# Reading mutations in a minibinder against a YPEB domain protein

The target is Peptidase propeptide and YPEB domain protein, from Phyllobacteriaceae.

Target sequence: MRTIHLAATTLLTGLAAAGCSSTAPEPQDMARTTVQTAPADLQLTCASAAATSAGVDADKVLPVGSSQLDATRYQVELNASGQRYTCVVDNMGTVTSVQKAA

Starting binder: SLIEILIRLIRFQIRINRRALRRAIRLIRWHRRYIRRYRREIKKSGGSEAKRLEMNMKQFEAQLRQLEAEERALKAAIFLLKILLYEAENQ

Computed backbone of the complex, before any changes:
Amino acid sequence: MRTIHLAATTLLTGLAAAGCSSTAPEPQDMARTTVQTAPADLQLTCASAAATSAGVDADKVLPVGSSQLDATRYQVELNASGQRYTCVVDNMGTVTSVQKAA
Amino acid sequence: SLIEILIRLIRFQIRINRRALRRAIRLIRWHRRYIRRYRREIKKSGGSEAKRLEMNMKQFEAQLRQLEAEERALKAAIFLLKILLYEAENQ
Repeated sequence: MRTIHLAATTLLTGLAAAGCSSTAPEPQDMARTTVQTAPADLQLTCASAAATSAGVDADKVLPVGSSQLDATRYQVELNASGQRYTCVVDNMGTVTSVQKAA
Repeated sequence: SLIEILIRLIRFQIRINRRALRRAIRLIRWHRRYIRRYRREIKKSGGSEAKRLEMNMKQFEAQLRQLEAEERALKAAIFLLKILLYEAENQ
């Protein structure tokens, strides 16, 4: 009797693995100053938070820059209908601040 | 019967995989929309602004590739589950 769970088990494992984003820097990367941009899902989390703060649809918010603040946090710059916002988000997806830039 | 239980389990797994597939398709569409917006903004920009936008866009492109792989894997799994369902229903 063949089991049907083989394909289902592979998919569940594959979906969990797709969420894995940890990477070690290459040695040559450590020899240069580089700006680490935020993963797209964290940028979108910030876009949603900025949209709420600006009172606009999320479709009107574009992340226009990002950089890593430390091992666990990123800063994302966003344009919300012409107004700039700065968002700080951790690697778990928790937004700790959203501030309107001048 | 055991076969009826098996059929219900296969149908349940298909439903789970279809939900995951619909989510992946929505995210793929969302990422493609952002990449198009980035390309438009990069064309209007120069220098360091264009570079910053490109670096942000590359994160969206990387996640899009992962989502497209997930879409393909889910479609393949649903196809195989449908084959299993057919076999079970025709016992």

All structures and binding outcomes here are computed predictions, not experimental measurements.

## Phenylalanine in place of Arg37, lysine in place of Arg52

On the binder's first helix, Arg37 hydrogen-bonds to the backbone of target Asp59 and Val61 and rests against Leu62. On its second, Arg52 forms a salt bridge with target Glu77. Imagine a variant with phenylalanine at 37 and lysine at 52. How would its affinity compare?

Prediction: Lower affinity than the starting design.

The variant cannot be placed reliably on the target, so its contacts are unknown. Either mutation could be responsible, and neither is kept.

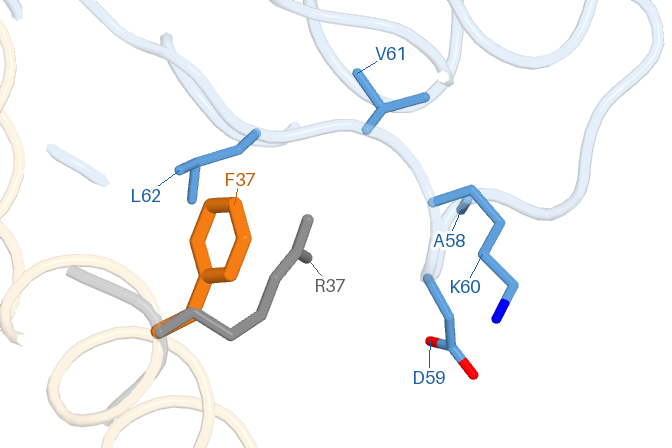
Phenylalanine in place of binder Arg37, overlaid on the earlier pose near target Asp59, Val61 and Leu62, with the old side chain gray, the new one orange and target residues blue. The close-ups each come from a single predicted structure, whose polar contacts are dashed; the text follows the consensus of the predictions, so the two can differ.

## Leucine in place of Arg37

True or false: leucine alone in place of binder Arg37, with its hydrogen bonds to the target backbone, would favor binding?

Prediction: False; it is expected to disfavor binding.

Again no dependable pose emerges. Leucine's branched, nonpolar side chain cannot make those bonds and may fit too poorly to compensate. The starting design stays.

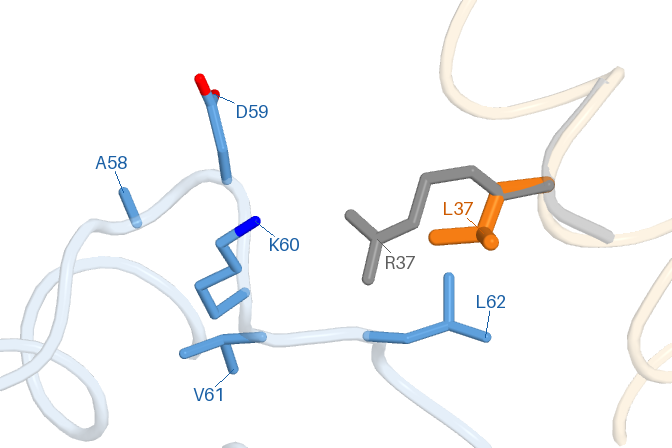
Leucine in place of binder Arg37, overlaid on the earlier pose near target Asp59, Val61 and Leu62.

## Methionine in place of Phe60

Phe60, on the binder's second helix, lies against target Ala40, Gln43 and Leu44. Suppose methionine takes its place. What happens to binding?

Prediction: Modelled binding decreases sharply.

How this variant sits is uncertain. A broad, rigid ring probably covers this helical patch in a way that a slender, flexible chain cannot. Phenylalanine remains.

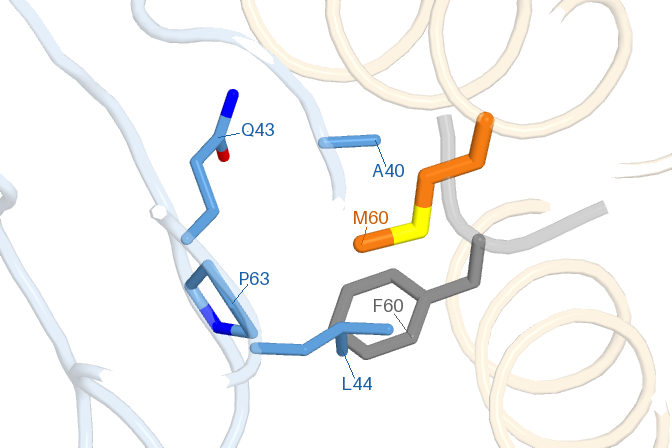
Methionine in place of binder Phe60, with target Ala40, Gln43, Leu44 and Pro63.

## Isoleucine in place of Gln59

Gln59, on the binder's second helix, hydrogen-bonds to target Thr37 and touches Ala38, Pro39 and Ala40. How does isoleucine here affect the thermodynamic favorability of binding?

Prediction: Computed favorability goes up greatly.

Isoleucine nestles against target Thr37 and Ala40, whose methyl groups plausibly suit a hydrophobic partner. The binder also shifts: its Met55 leaves target Thr37, and its Asn56 stops packing against target Gln43 and Gly65. This variant becomes the best design so far.

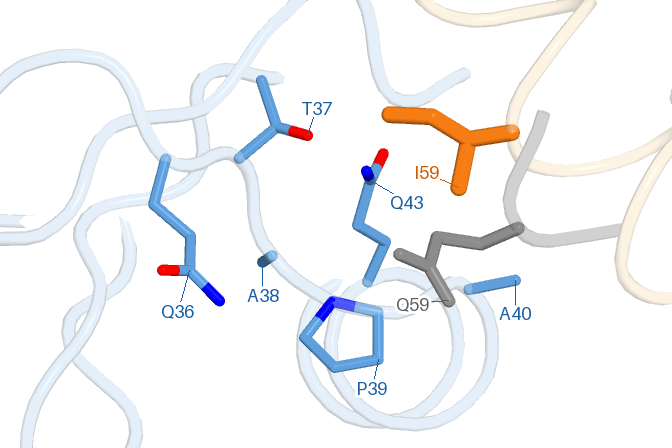
Isoleucine in place of binder Gln59, with target Thr37, Ala38, Pro39 and Ala40.

## Methionine in place of Arg37, arginine in place of Gln63

Binder Arg37 still bonds to the backbone of target Asp59 and Val61 and touches Leu62, while Gln63, on the binder's second helix, touches target Ala40. With methionine at 37 and arginine at 63, how would affinity compare?

Prediction: Higher affinity than the best design so far.

Met37 lies against target Asp59 and Leu62, and Arg63 keeps the Ala40 contact while adding a salt bridge to target Asp41. In the adjusted pose, binder Trp30 meets target Ala58, binder Tyr34 bonds to that residue's backbone, and binder Arg33 leans on target Asp59. The charge pair and the added packing may both help, but their shares cannot be separated. Both mutations are carried forward.

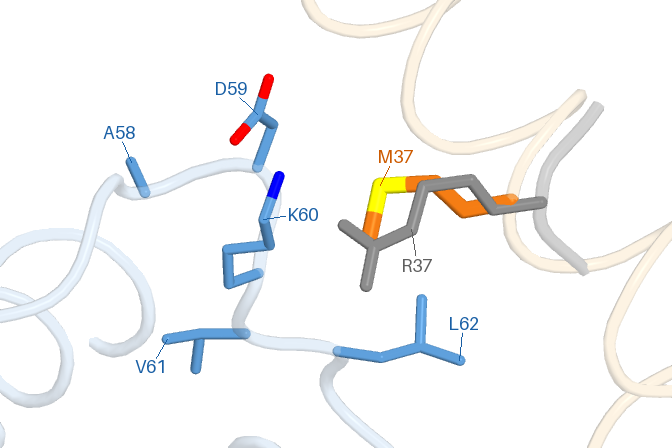
Methionine in place of binder Arg37, with target Ala58, Asp59 and Leu62.

## Tyrosine in place of Arg63, tryptophan in place of Ala77

Binder Arg63 touches target Ala40 and pairs with Asp41; binder Ala77, farther along the second helix, has no steady partner. True or false: tyrosine at 63 with tryptophan at 77 would favor binding?

Prediction: False; the pair is expected to disfavor binding strongly.

The pose changes, with Tyr63 against target Pro39, Ala40 and Asp41 and Trp77 making no lasting contact. The lost salt bridge is a likely cause, though the bulky tryptophan may contribute. Neither is kept.

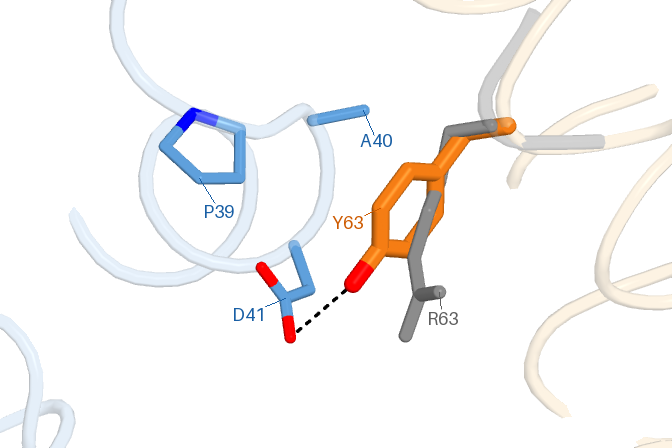
Tyrosine in place of binder Arg63, with the old binder overlaid on the new pose near target Pro39, Ala40 and Asp41.

## Leucine in place of Arg33, aspartate in place of Glu87

Arg33, on the binder's first helix, rests on target Asp59 and forms a salt bridge with it. Glu87, late in the second, has no stable target contact. What happens to binding with leucine at 33 and aspartate at 87?

Prediction: Modelled binding stays about the same.

Leu33 only grazes Asp59, and Asp87 finds no partner. This salt bridge seems dispensable, perhaps because water competes well for its charges. Neither mutation is adopted.

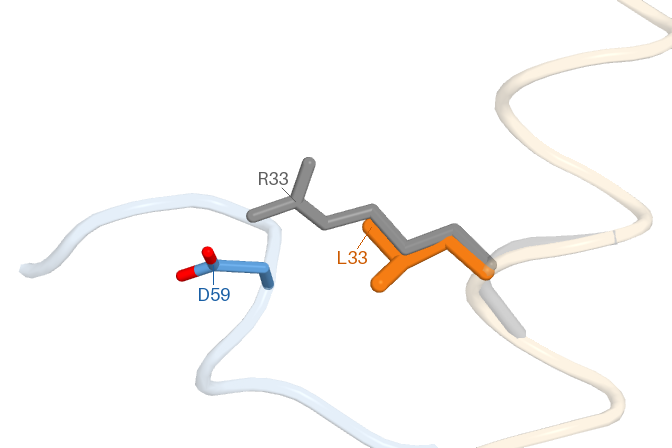
Leucine in place of binder Arg33, beside target Asp59.

## Lysine in place of Arg23, alanine in place of Tyr38

On the binder's first helix, Arg23 makes no steady target contact, while Tyr38 lies against target Leu62 and hydrogen-bonds to the Pro63 backbone. How do lysine at 23 and alanine at 38 affect the favorability of binding?

Prediction: Computed favorability goes down.

Ala38 hardly reaches Leu62. As the binder moves, its Tyr34 takes up a bond to the target's Pro63 backbone but loses its Leu44 contact and its backbone bonds to Ala58 and Val61. Removing the ring is the likelier cause, though this pair alone cannot establish that. Both mutations are dropped.

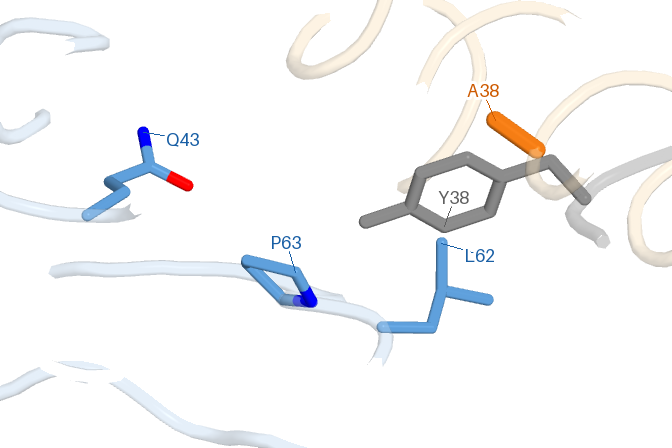
Alanine in place of binder Tyr38, with target Gln43, Leu62 and Pro63.

## Alanine in place of Tyr38

Now imagine changing only binder Tyr38, the partner of target Leu62 and Pro63, to alanine. How would affinity compare?

Prediction: Lower affinity than the best design so far.

Ala38 again only brushes Leu62, and the pose shifts. Binder Tyr34 bonds to the target's Pro63 backbone while giving up Leu44 and Ala58, and binder Trp30 also leaves Ala58. Tyr38 stays, and probably helps to position its neighbors as well as making contacts itself.

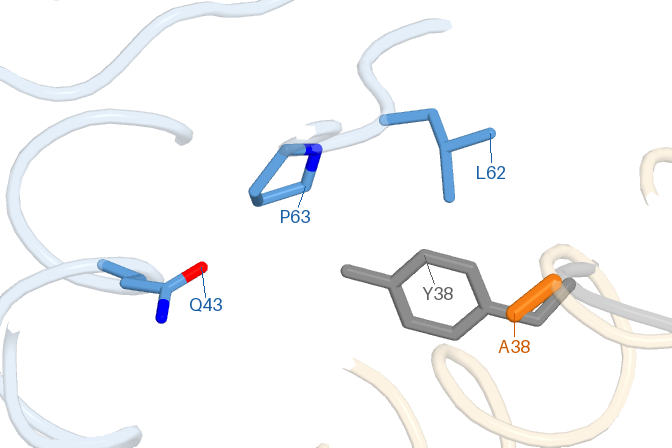
Alanine alone in place of binder Tyr38, with target Gln43, Leu62 and Pro63.

## Lysine in place of Arg52

In the best design so far, binder Arg52 hydrogen-bonds to the backbone of target Val64 and sits near the likewise positive target Arg84. True or false: lysine here would favor binding?

Prediction: False; binding is expected to be roughly unaffected.

Lys52 holds no steady contact, while elsewhere binder Leu84 meets target Leu11. Losing a hydrogen bond may be offset by easing charge repulsion, or both may matter little. Arginine is retained.

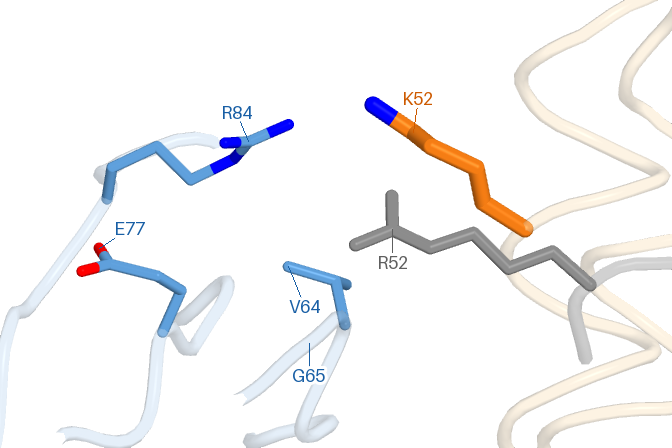
Lysine in place of binder Arg52, with target Val64, Glu77 and Arg84.

## Serine in place of Ile59

Binder Ile59 sits against target Thr37 and Ala40. Suppose serine replaces it. What happens to binding?

Prediction: Modelled binding decreases steeply.

Serine hydrogen-bonds to the backbone of target Ala38. The pose moves, returning binder Met55 to target Thr37 and breaking the bond from binder Arg52 to target Val64. With glutamine and serine both ranking far below isoleucine, this site appears to reward nonpolar bulk over hydrogen bonding. Isoleucine stays.

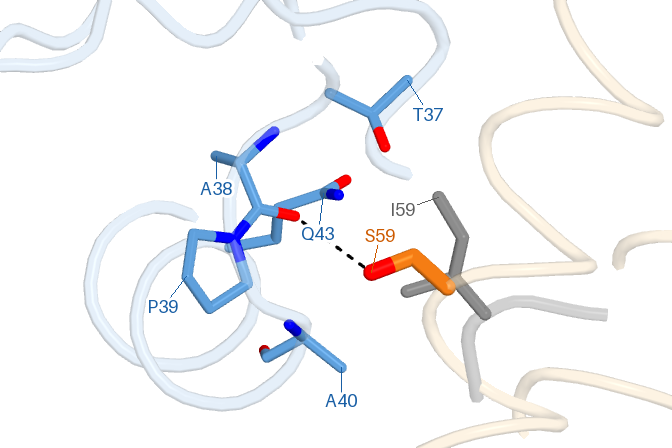
Serine in place of binder Ile59, with target Thr37, Ala38 and Ala40.

## Leucine in place of Asn56

Asn56, on the binder's second helix, hydrogen-bonds to target Gln43 and the backbone of Pro63. How does leucine here affect the favorability of binding?

Prediction: Computed favorability goes down.

Leucine touches target Val64 but makes neither bond, and binder Arg52 is no longer close to target Arg84. Although similar in size to asparagine, leucine probably leaves the target's polar groups without good partners. Asparagine is kept.

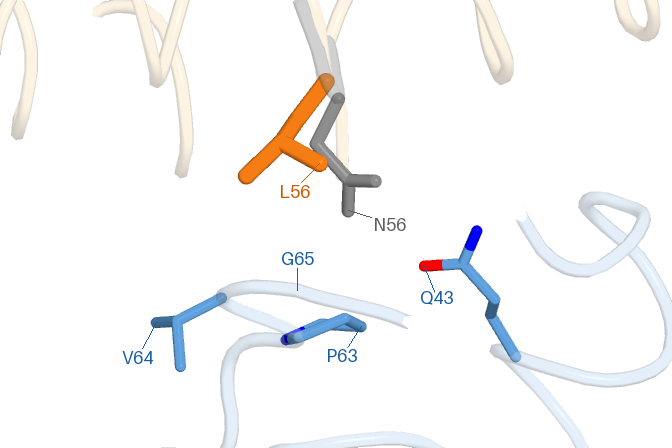
Leucine in place of binder Asn56, with target Gln43, Pro63 and Val64.

## Aspartate in place of Glu70, lysine in place of Ala77

Neither Glu70 nor Ala77, on the binder's second helix, contacts the target consistently. Picture a variant with aspartate at 70 and lysine at 77. How would its affinity compare?

Prediction: Comparable affinity, roughly unchanged.

The new residues find no steady partners either, presumably because they lie outside the main interface. The best design so far stands.

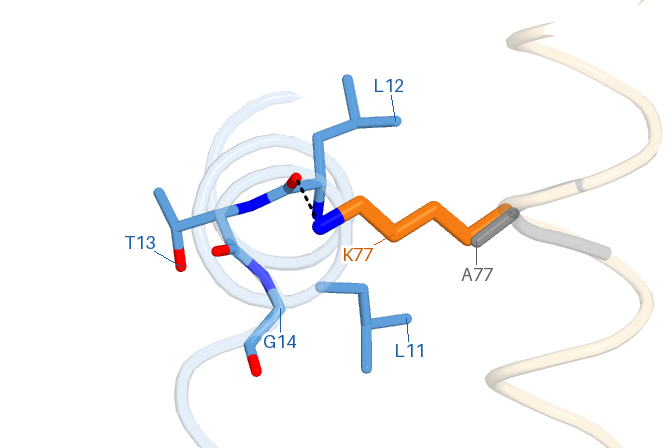
Lysine in place of binder Ala77, with the old binder overlaid on the new pose and target Leu11 through Gly14 drawn.

## Valine in place of Ala77, tyrosine in place of Leu84

Like Ala77, Leu84 on the binder's second helix lacks a regular target contact. True or false: valine at 77 with tyrosine at 84 would favor binding?

Prediction: False; little change in binding is expected.

Val77 touches target Leu15 and Tyr84 touches target Leu11, while binder Arg33 stops packing against target Asp59. Those leucines lie near the target's N terminus, outside the main site, and seem to offer little. Neither mutation is carried forward.

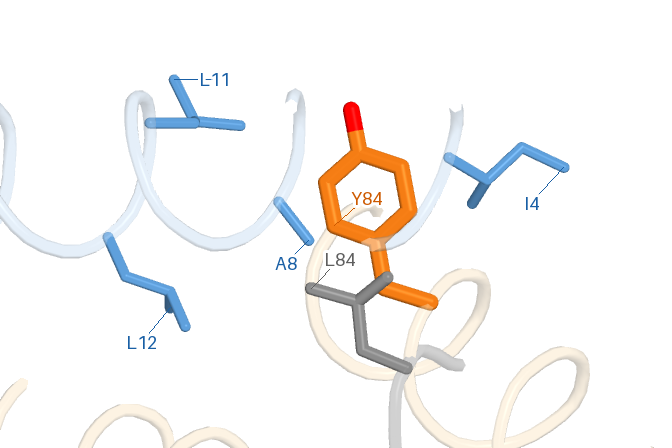
Tyrosine in place of binder Leu84, with target Ile4, Ala8, Leu11 and Leu12.

## Phenylalanine in place of Leu53

Leu53, on the binder's second helix, rests on target Val64. If phenylalanine is introduced here, what happens to binding?

Prediction: Modelled binding decreases.

The ring still meets Val64, but binder Arg33 and Tyr34 lose their packing against target Asp59 and Leu62, respectively. The extra bulk may disturb the fit of the first helix. Leucine remains.

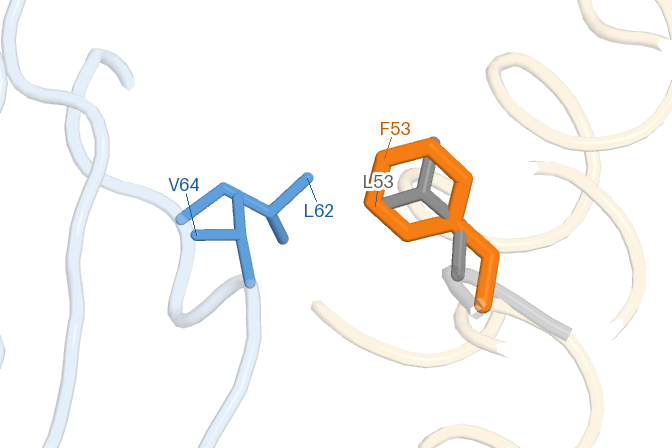
Phenylalanine in place of binder Leu53, with target Leu62 and Val64.

## Isoleucine in place of Gln13

Gln13, early in the binder's first helix, has no persistent target contact. How does isoleucine here affect the favorability of binding?

Prediction: Computed favorability is essentially unaffected.

The pose shifts, but Ile13 also lacks a steady partner, which probably explains the indifference. The mutation is not kept.

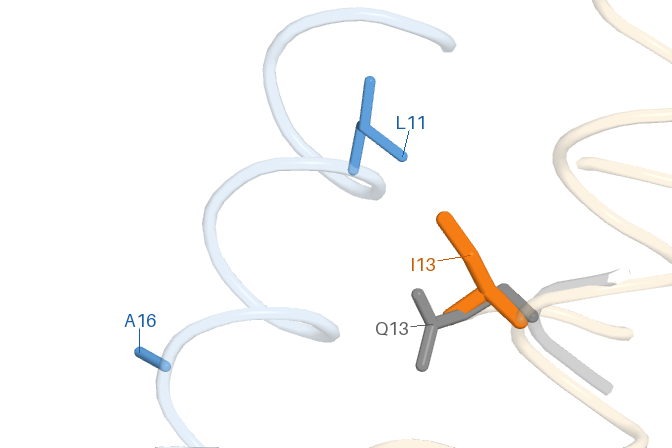
Isoleucine in place of binder Gln13, with target Leu11 and Ala16.

## What this target wants from a binder

The best design overall has methionine in place of Arg37, isoleucine in place of Gln59 and arginine in place of Gln63. It is predicted to bind far better than the start, and its interface is modelled with confidence.

Final binder: SLIEILIRLIRFQIRINRRALRRAIRLIRWHRRYIRMYRREIKKSGGSEAKRLEMNMKIFEARLRQLEAEERALKAAIFLLKILLYEAENQ

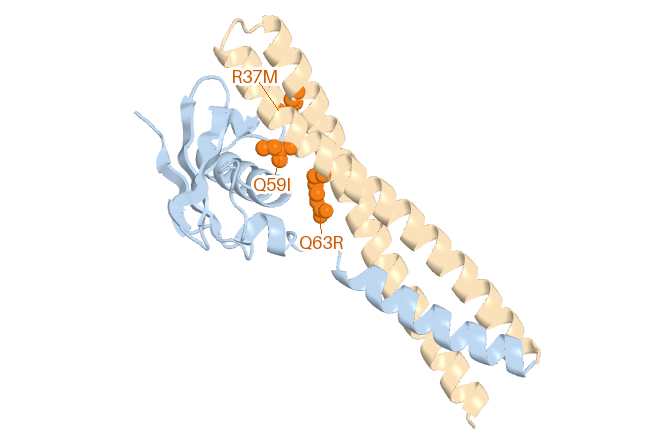
The whole final complex, with the target pale blue, the binder pale orange and side chains that differ from the start as orange spheres.

On the binder's second helix, the predictions favor a branched hydrophobic residue at 59 against target Thr37 and Ala40, and an aromatic ring at 60 over target Ala40, Gln43 and Leu44. They prefer asparagine at 56, bonding to target Gln43 and the Pro63 backbone, and moderately sized leucine at 53 against target Val64. Arginine at 63, paired with target Asp41, is favored together with flexible methionine at 37, though neither is tested alone.

On the binder's first helix, they favor tyrosine at 38, which combines packing on target Leu62 with a bond to the Pro63 backbone. Binder Tyr34 makes extensive contacts nearby but is never varied. The changes tried at binder positions 13, 33, 70, 84 and 87 show little predicted effect, as does lysine alone at 52.

The predictions argue against removing the binder's rings at 38 or 60, placing a polar residue at 59, putting leucine at 37 or 56, enlarging 53 to phenylalanine, or combining tyrosine at 63 with tryptophan at 77.